# Designing a minibinder against a Streptomyces toxic cation resistance protein

The target was the toxic cation resistance protein from Streptomyces.

Target sequence: MAAISLRKVEETAPALVSLYKTAGVSLTKHGMDGLRAAVYLVIDYSGSMKPYYKDGSVQALADRVLGLSAHLDDDGRVPVVFFSTDVDAETDIGLADHQGRIERIVAGLGHMGKTSYHLAMDAVIDHYLDSGSREPALVVFQTDGGPINKLAAERYLCKAARLPLFWQFIGFGDPSSKQFDYLRKLDELSVPDKRCVDNAGFFHAGQDPRKVSDAELYDRLVAEFPKWLVAARAQGIVPPRD

Starting binder: MNKRLKKIMLEDGFTEEEFNILFEDDDFDKFFGNTKFGRRLRKAFNRFFTEHPELDDIDLDDD

Backbone model:
């Protein structure tokens, strides 16, 4: 049973109804019916991201994440972190205000910078810890390249393996680009015994992320999360299901 | 563990124990704990790596 009903989505955000239904199909397919989880969205605000803000790719991802989150989280809001050299914004997006929301947020931001993954990770972790939640969290982490601080990002991910957070990285851009070597290596899990569970996944949405069908995107977003959840519960990172 | 990284961090003012929490021990409770120490350590860690982009090529497994 979804946290937010179809009827509520029809009343509040009719433009998201198709996404909501498509997300529901993928959740059922992956055995996630009735699951409750926090959903975070982390969005790269580096200079190379400009085309994706302009062509609506970022807004499209945010809408897709909202469609998914409505099944998992009953407050209807997704915390959103924009990051570049620093954390540029910590805000949220919801069903009632999704249209044009990305453009309104970024209109108030300054210079686009680099890609400090570790600061974005810190912001999500602080928000989660301050919430007092013990529920698992899916962190949708969108970027178009690797971090400028690979060591810091690796340390954060390794230490965060003891927290109930799963980090789903999504790459925009040329899938063959060497800019994704870090994320491919991270996904292949060459990190030694410092991570008690595999708490990260990676997939590439291509140079035109809007061409990935909604069904394919949702399947990719939730493919690894239930596997991680089993392992995390076995390790005591996430409380057992009642 | 990378000895050049350790030397630079100690010169920046990290203690040996702080470095061990960050890199040698799996001591997530001290790092992610909701304590004044944990928050100060994370803030110092974040600042250090933001200020040292030249360390991007360091391999954690190298000495």

All structures and binding effects here were computed, and none has been tested in the lab.

## Binder helix 3 and the tail

The first variant combined F28I, R42A and D59S. F28 lay against target R162, R42 formed salt bridges with target D122 and D126, and D59 had no steady partner. This variant was predicted to bind less strongly than the start. I28 added target L163, but the salt bridges vanished and S59 only grazed the surface. No single substitution could be blamed.

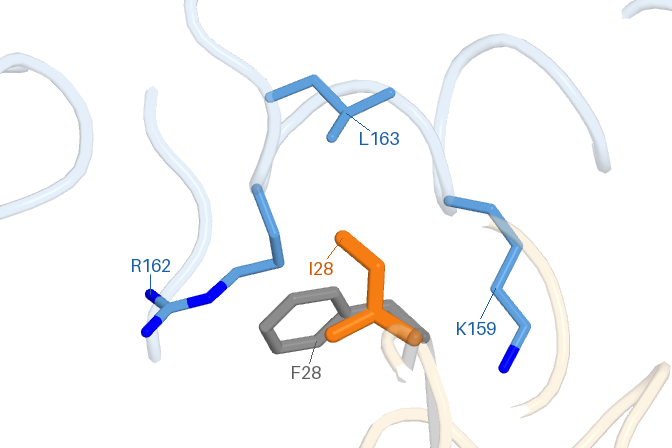
F28I near target K159, R162 and L163, with the old side chain gray, the new one orange and target residues blue. Only one of the repeated predictions is pictured each time, with dashes for its possible hydrogen bonds; the discussion ignores those that don't recur across predictions.

F32E replaced a ring nestled among target I125, Y156, K159, A160 and L163. The model expected binding to fall sharply. It could not place the binder reliably, plausibly because a carboxylate is costly to bury in a largely nonpolar patch.

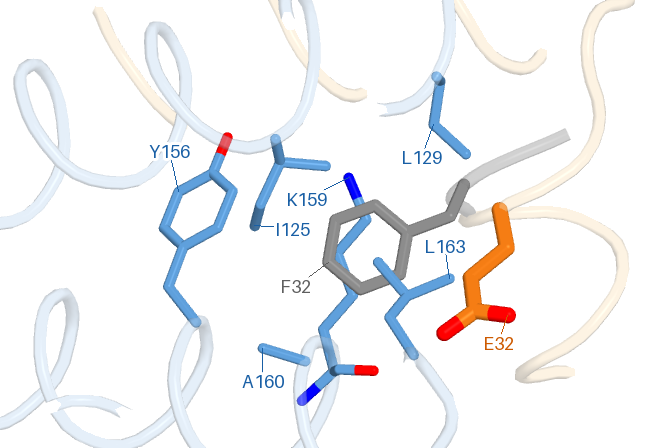
F32E among target I125, Y156, K159, A160 and L163.

L60W enlarged a tail residue resting on target L151 and E154. It was likely a wash. Tryptophan touched the same residues, so the extra bulk apparently found nothing more to grip.

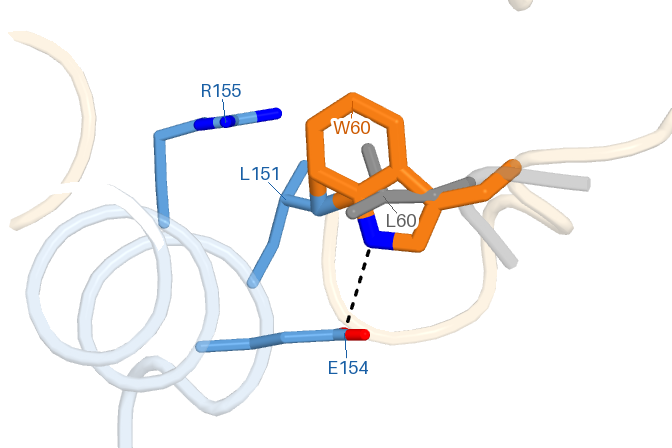
L60W beside target L151, E154 and R155.

## Along the target from N149 to K159

Next came E24Y, F49K and T50S. E24's backbone hydrogen-bonded to target K194, and T50 bonded to target H118. F49 covered target L151 and A152 while its backbone bonded to N149. The variant was expected to bind far less strongly. No dependable complex emerged, and trading the ring at 49 for a charge was one possible cause.

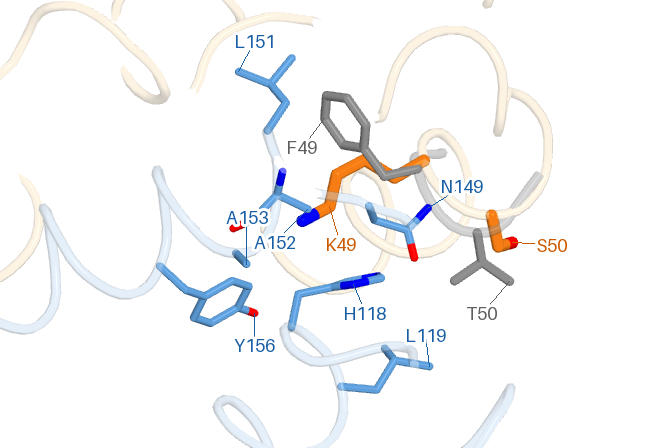
F49K and T50S, overlaid on the earlier pose, near target H118, N149, L151 and A152.

D56I removed an aspartate that hydrogen-bonded to the backbone of target K150. Predicted binding dropped steeply, and the binder's placement became uncertain. An isoleucine side chain cannot accept that bond, which may explain the loss.

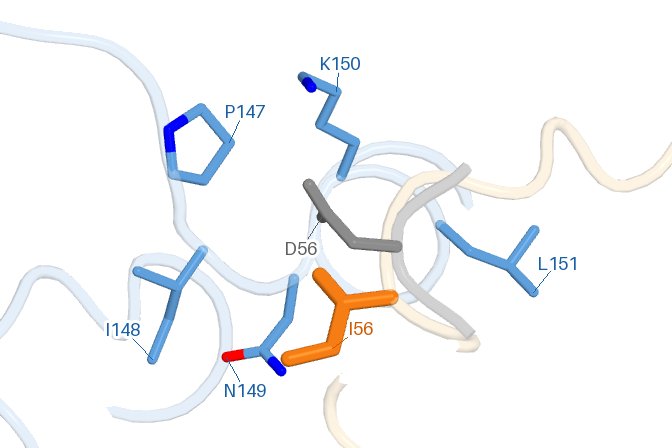
D56I, overlaid on the earlier pose, near target N149, K150 and L151.

F31D replaced a ring leaning on target Y156 and K159. It was likely neutral. D31 made no lasting contact, but binder N34 reached target L129 and binder R39 paired with target D130, perhaps compensating.

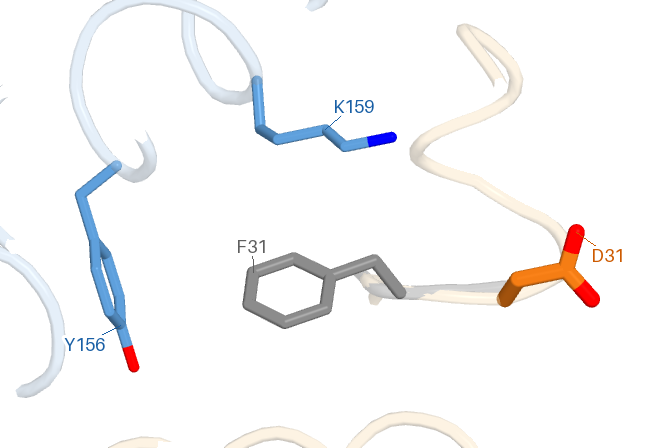
F31D beside target Y156 and K159.

D56H again altered the residue bonded to the backbone of target K150. This variant was predicted to bind much more weakly, and its position could not be trusted. With polar histidine faring like isoleucine, the site seemed to favor aspartate's small size, charge or bonding geometry.

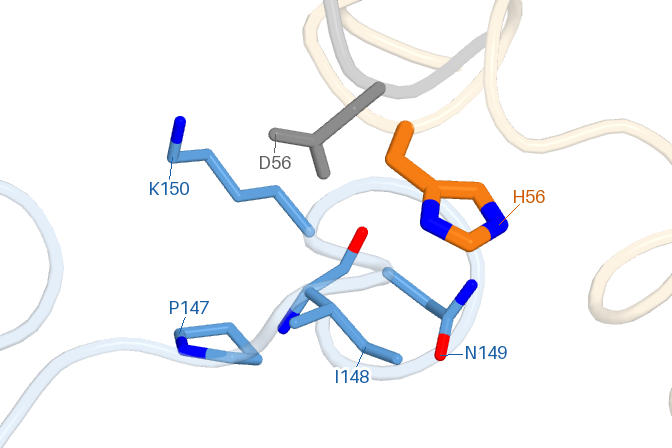
D56H, overlaid on the earlier pose, near target I148, N149 and K150.

## Binder helices 2 and 4

R39K changed a residue that had no steady partner in the starting binder, still the best design so far. The model expected binding to hold. Lysine kept the charge and likewise stayed unengaged.

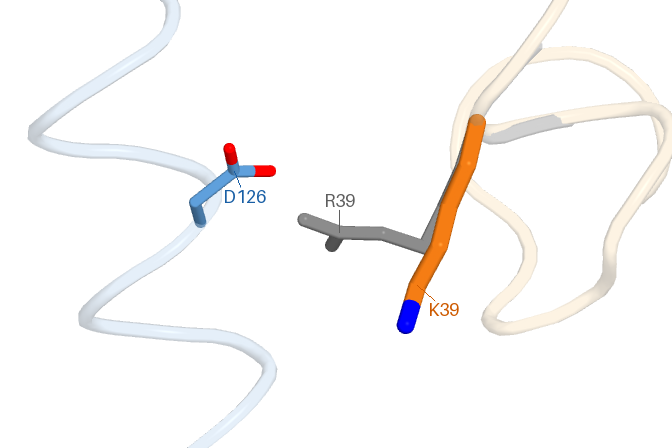
R39K near target D126.

I21L, L22F and N46L came together. The backbones of I21 and L22 bonded to target K159 and R155, respectively. N46 sat against target H118 and L119, bonding to H118 through its backbone and to D122 and Y156 through its side chain. The set was likely a major setback, with no reliable binding mode. Leucine could not make asparagine's side-chain bonds, though the helix 2 substitutions may also have hurt.

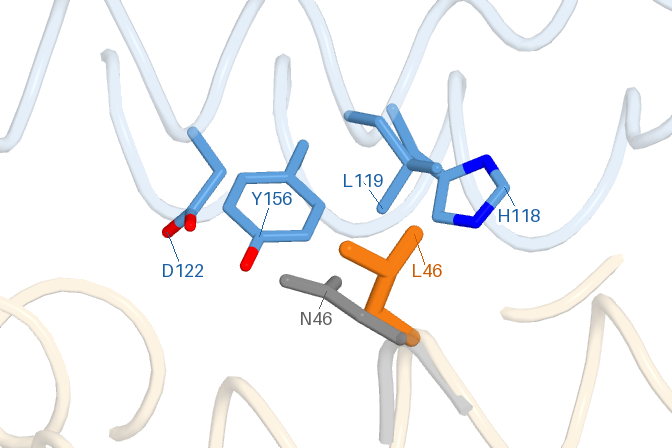
N46L, overlaid on the earlier pose, among target H118, L119, D122 and Y156.

E11K and T35H altered residues with no lasting hold on the target. The variant was expected to bind about as strongly as the start. Neither new side chain engaged, and small gains and losses elsewhere seemed to cancel.

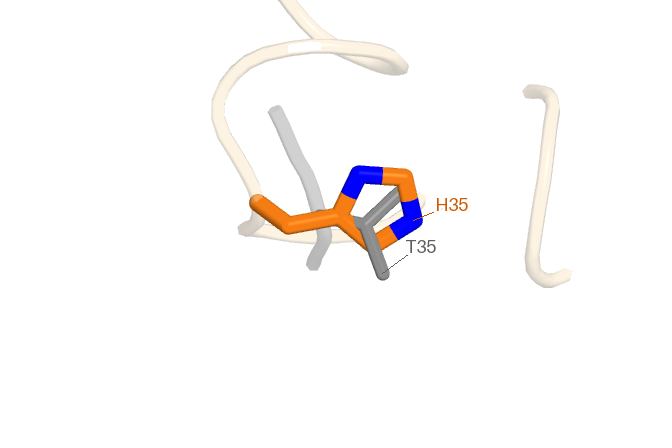
T35H, with no target residue close enough to draw.

L22V and F23Y changed neighbors whose backbones bonded to target R155 and K194, respectively; F23 also rested on target L151 and R155. Binding was predicted to fall a long way, and the model found no convincing arrangement. Valine's poor fit to helices or tyrosine's added hydroxyl could have been responsible.

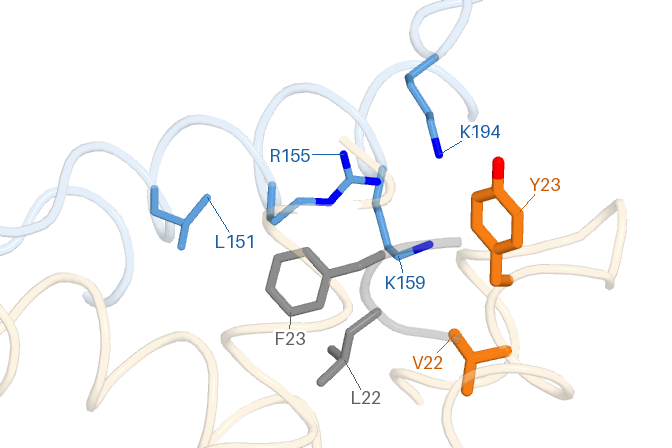
L22V and F23Y, overlaid on the earlier pose, near target L151, R155, K159 and K194.

## The surface around target Y156

F31L, T35H and I58L followed. F31 touched target Y156 and K159, T35 had no steady partner, and I58 brushed target L151. The combination was likely an improvement and became the best design so far. L31 kept only K159, while H35 and L58 stayed unengaged. Binder F32, R39 and R42 gained contacts with target L129, D130 and Y156, respectively, so the benefit may have been indirect.

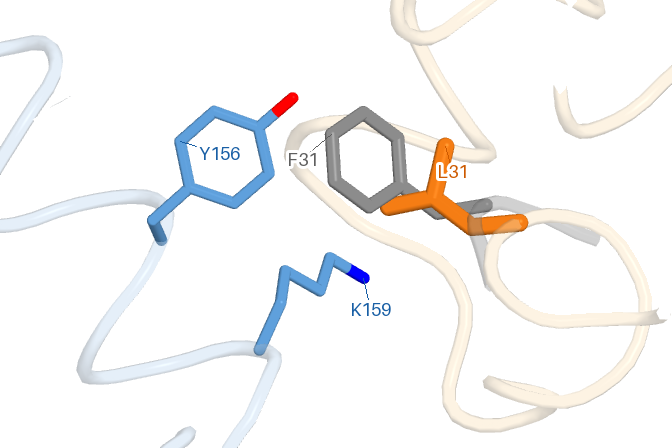
F31L beside target Y156 and K159.

On that background, I8L and E11D changed residues without steady contacts, and L31F replaced the leucine touching target K159. The variant was predicted to bind less strongly. The ring regained target Y156, so the contacts did not explain the decline. Leucine may have suited position 31 better, but neither comparison isolated it.

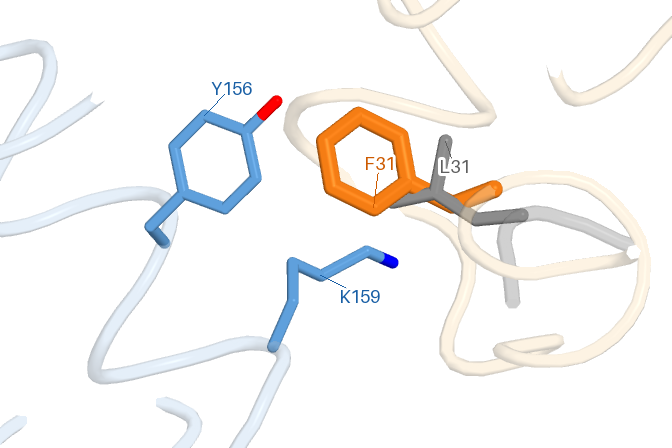
L31F beside target Y156 and K159.

R42A, now alone, removed an arginine that lay against target D122 and Y156 and formed salt bridges with D122 and D126. The model expected binding to rise, and the substitution was kept. The binder shifted: A42 touched Y156 and its backbone bonded to target H118, while binder H35 bonded to target D126. A small side chain apparently let helix 4 settle in a way that outweighed the lost salt bridges.

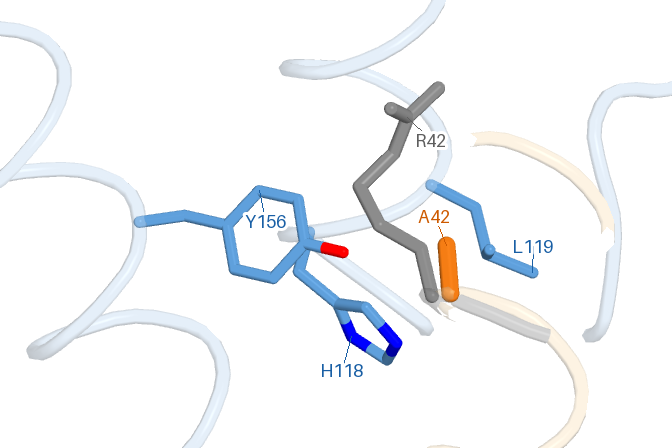
R42A near target H118, L119 and Y156, with the old binder overlaid on the new pose.

D25N, F32V and F49G came next. D25's backbone bonded to target K159, F32 contacted target I125, Y156, K159 and L163, and F49 covered target N149 and L151. This was likely a large setback. V32 reached only target L129, while N25 and G49 scarcely met the surface. Losing both rings plausibly cost much of the nonpolar burial, and glycine may have loosened helix 4.

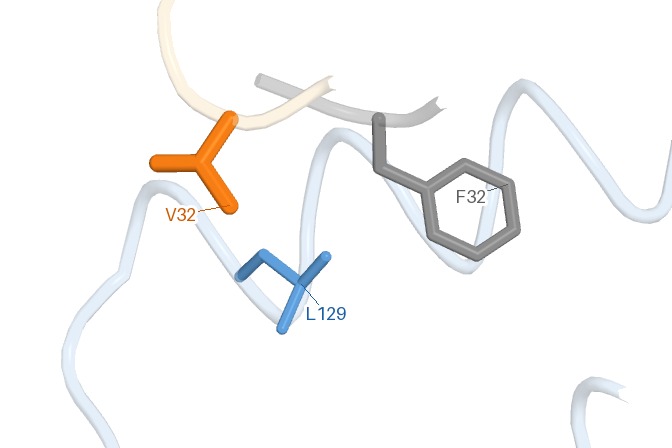
F32V near target L129, with the old binder overlaid on the new pose.

I21Q and F32W changed a residue whose backbone bonded to target K159 and the ring in the target's I125 patch. The variant was expected to bind far less strongly and could not be positioned with confidence. Tryptophan may have been too large, although glutamine could also have disturbed the binder's fold.

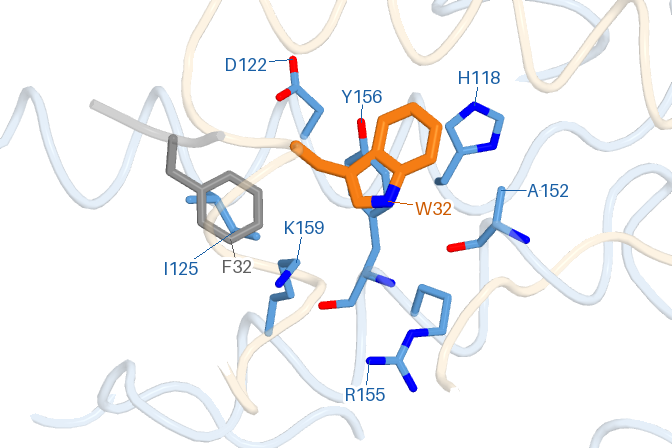
F32W, overlaid on the earlier pose, near target I125, Y156 and K159.

F28I and F45L replaced rings touching target R162 and L163 (F28) and target Y156 (F45). Predicted binding rose, making this the best design so far. I28 and binder L31 both added target K159, and L45 met target A152. Smaller aliphatic side chains may have fitted the shifted interface better. Like R42A, F28I had appeared in the first variant, so a discarded combination did not rule out its parts.

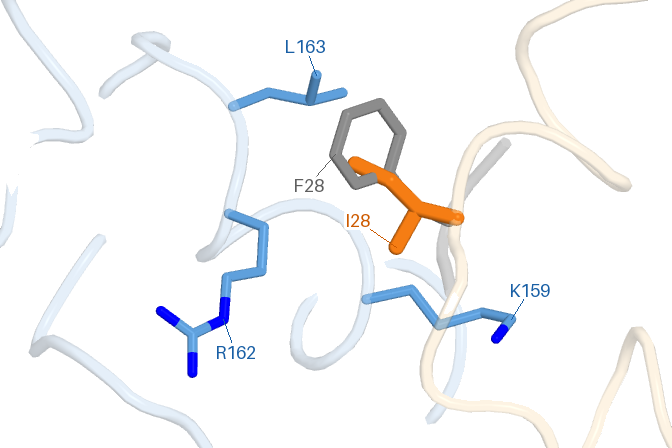
F28I against target K159, R162 and L163.

L31Q, L45Q and N46Q were then combined. L31 touched target Y156 and K159, and L45 touched target A152. N46 now bonded to target S116, N149 and the T85 backbone while resting on H118 and L119. The set was likely a severe setback. Q31 formed hydrogen bonds with Y156 and K159 and Q45 kept A152, but Q46 lost asparagine's bonds. Its extra methylene may have spoiled their geometry, though replacing the leucines could also have mattered.

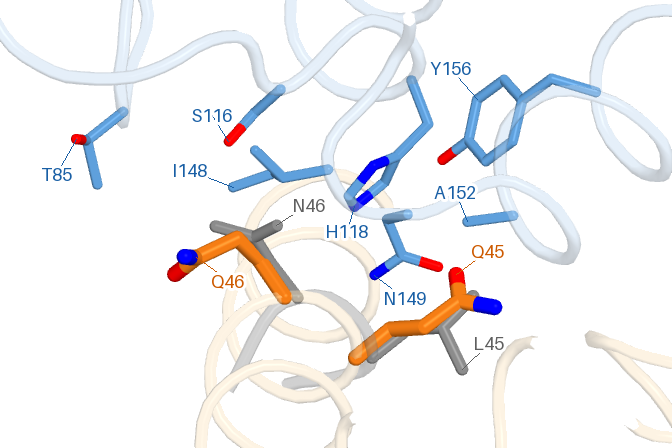
N46Q and L45Q near target T85, S116, H118, N149 and A152.

## What this target wants from a binder

The best design overall carried F28I, F31L, T35H, R42A, F45L and I58L. It was predicted to bind far better than the start, with a confidently modeled interface.

Final binder: MNKRLKKIMLEDGFTEEEFNILFEDDDIDKLFGNHKFGRRLAKALNRFFTEHPELDDLDLDDD

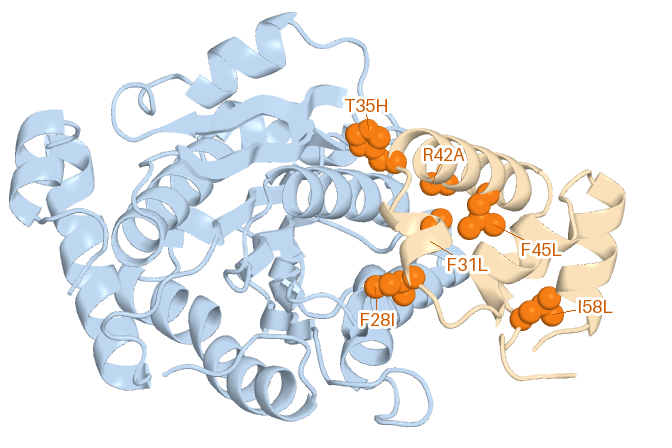
The final complex, with the target pale blue, the binder pale orange and substituted side chains as orange spheres.

The predictions favored a nonpolar core, with binder F32 among target I125, Y156, K159 and L163, and binder F49 over target L151 and A152. Around those rings, they favored alanine at 42 and medium aliphatic residues at 28, 31 and 45, although only the alanine was tested alone.

The preferred polar anchors were short: binder D56 against the target backbone at K150 and, on evidence from combined substitutions, binder N46 near target S116 and N149. Helix 2, with its backbone bonds to target R155 and K159, fared best unchanged.

The predictions argued against a charge at 32 and against replacing D56. Less directly, they disfavored resizing F32, removing the F49 ring or altering N46. Extra bulk at 60 brought no predicted gain, and the salt bridges at 42 were worth giving up once the surrounding residues had changed.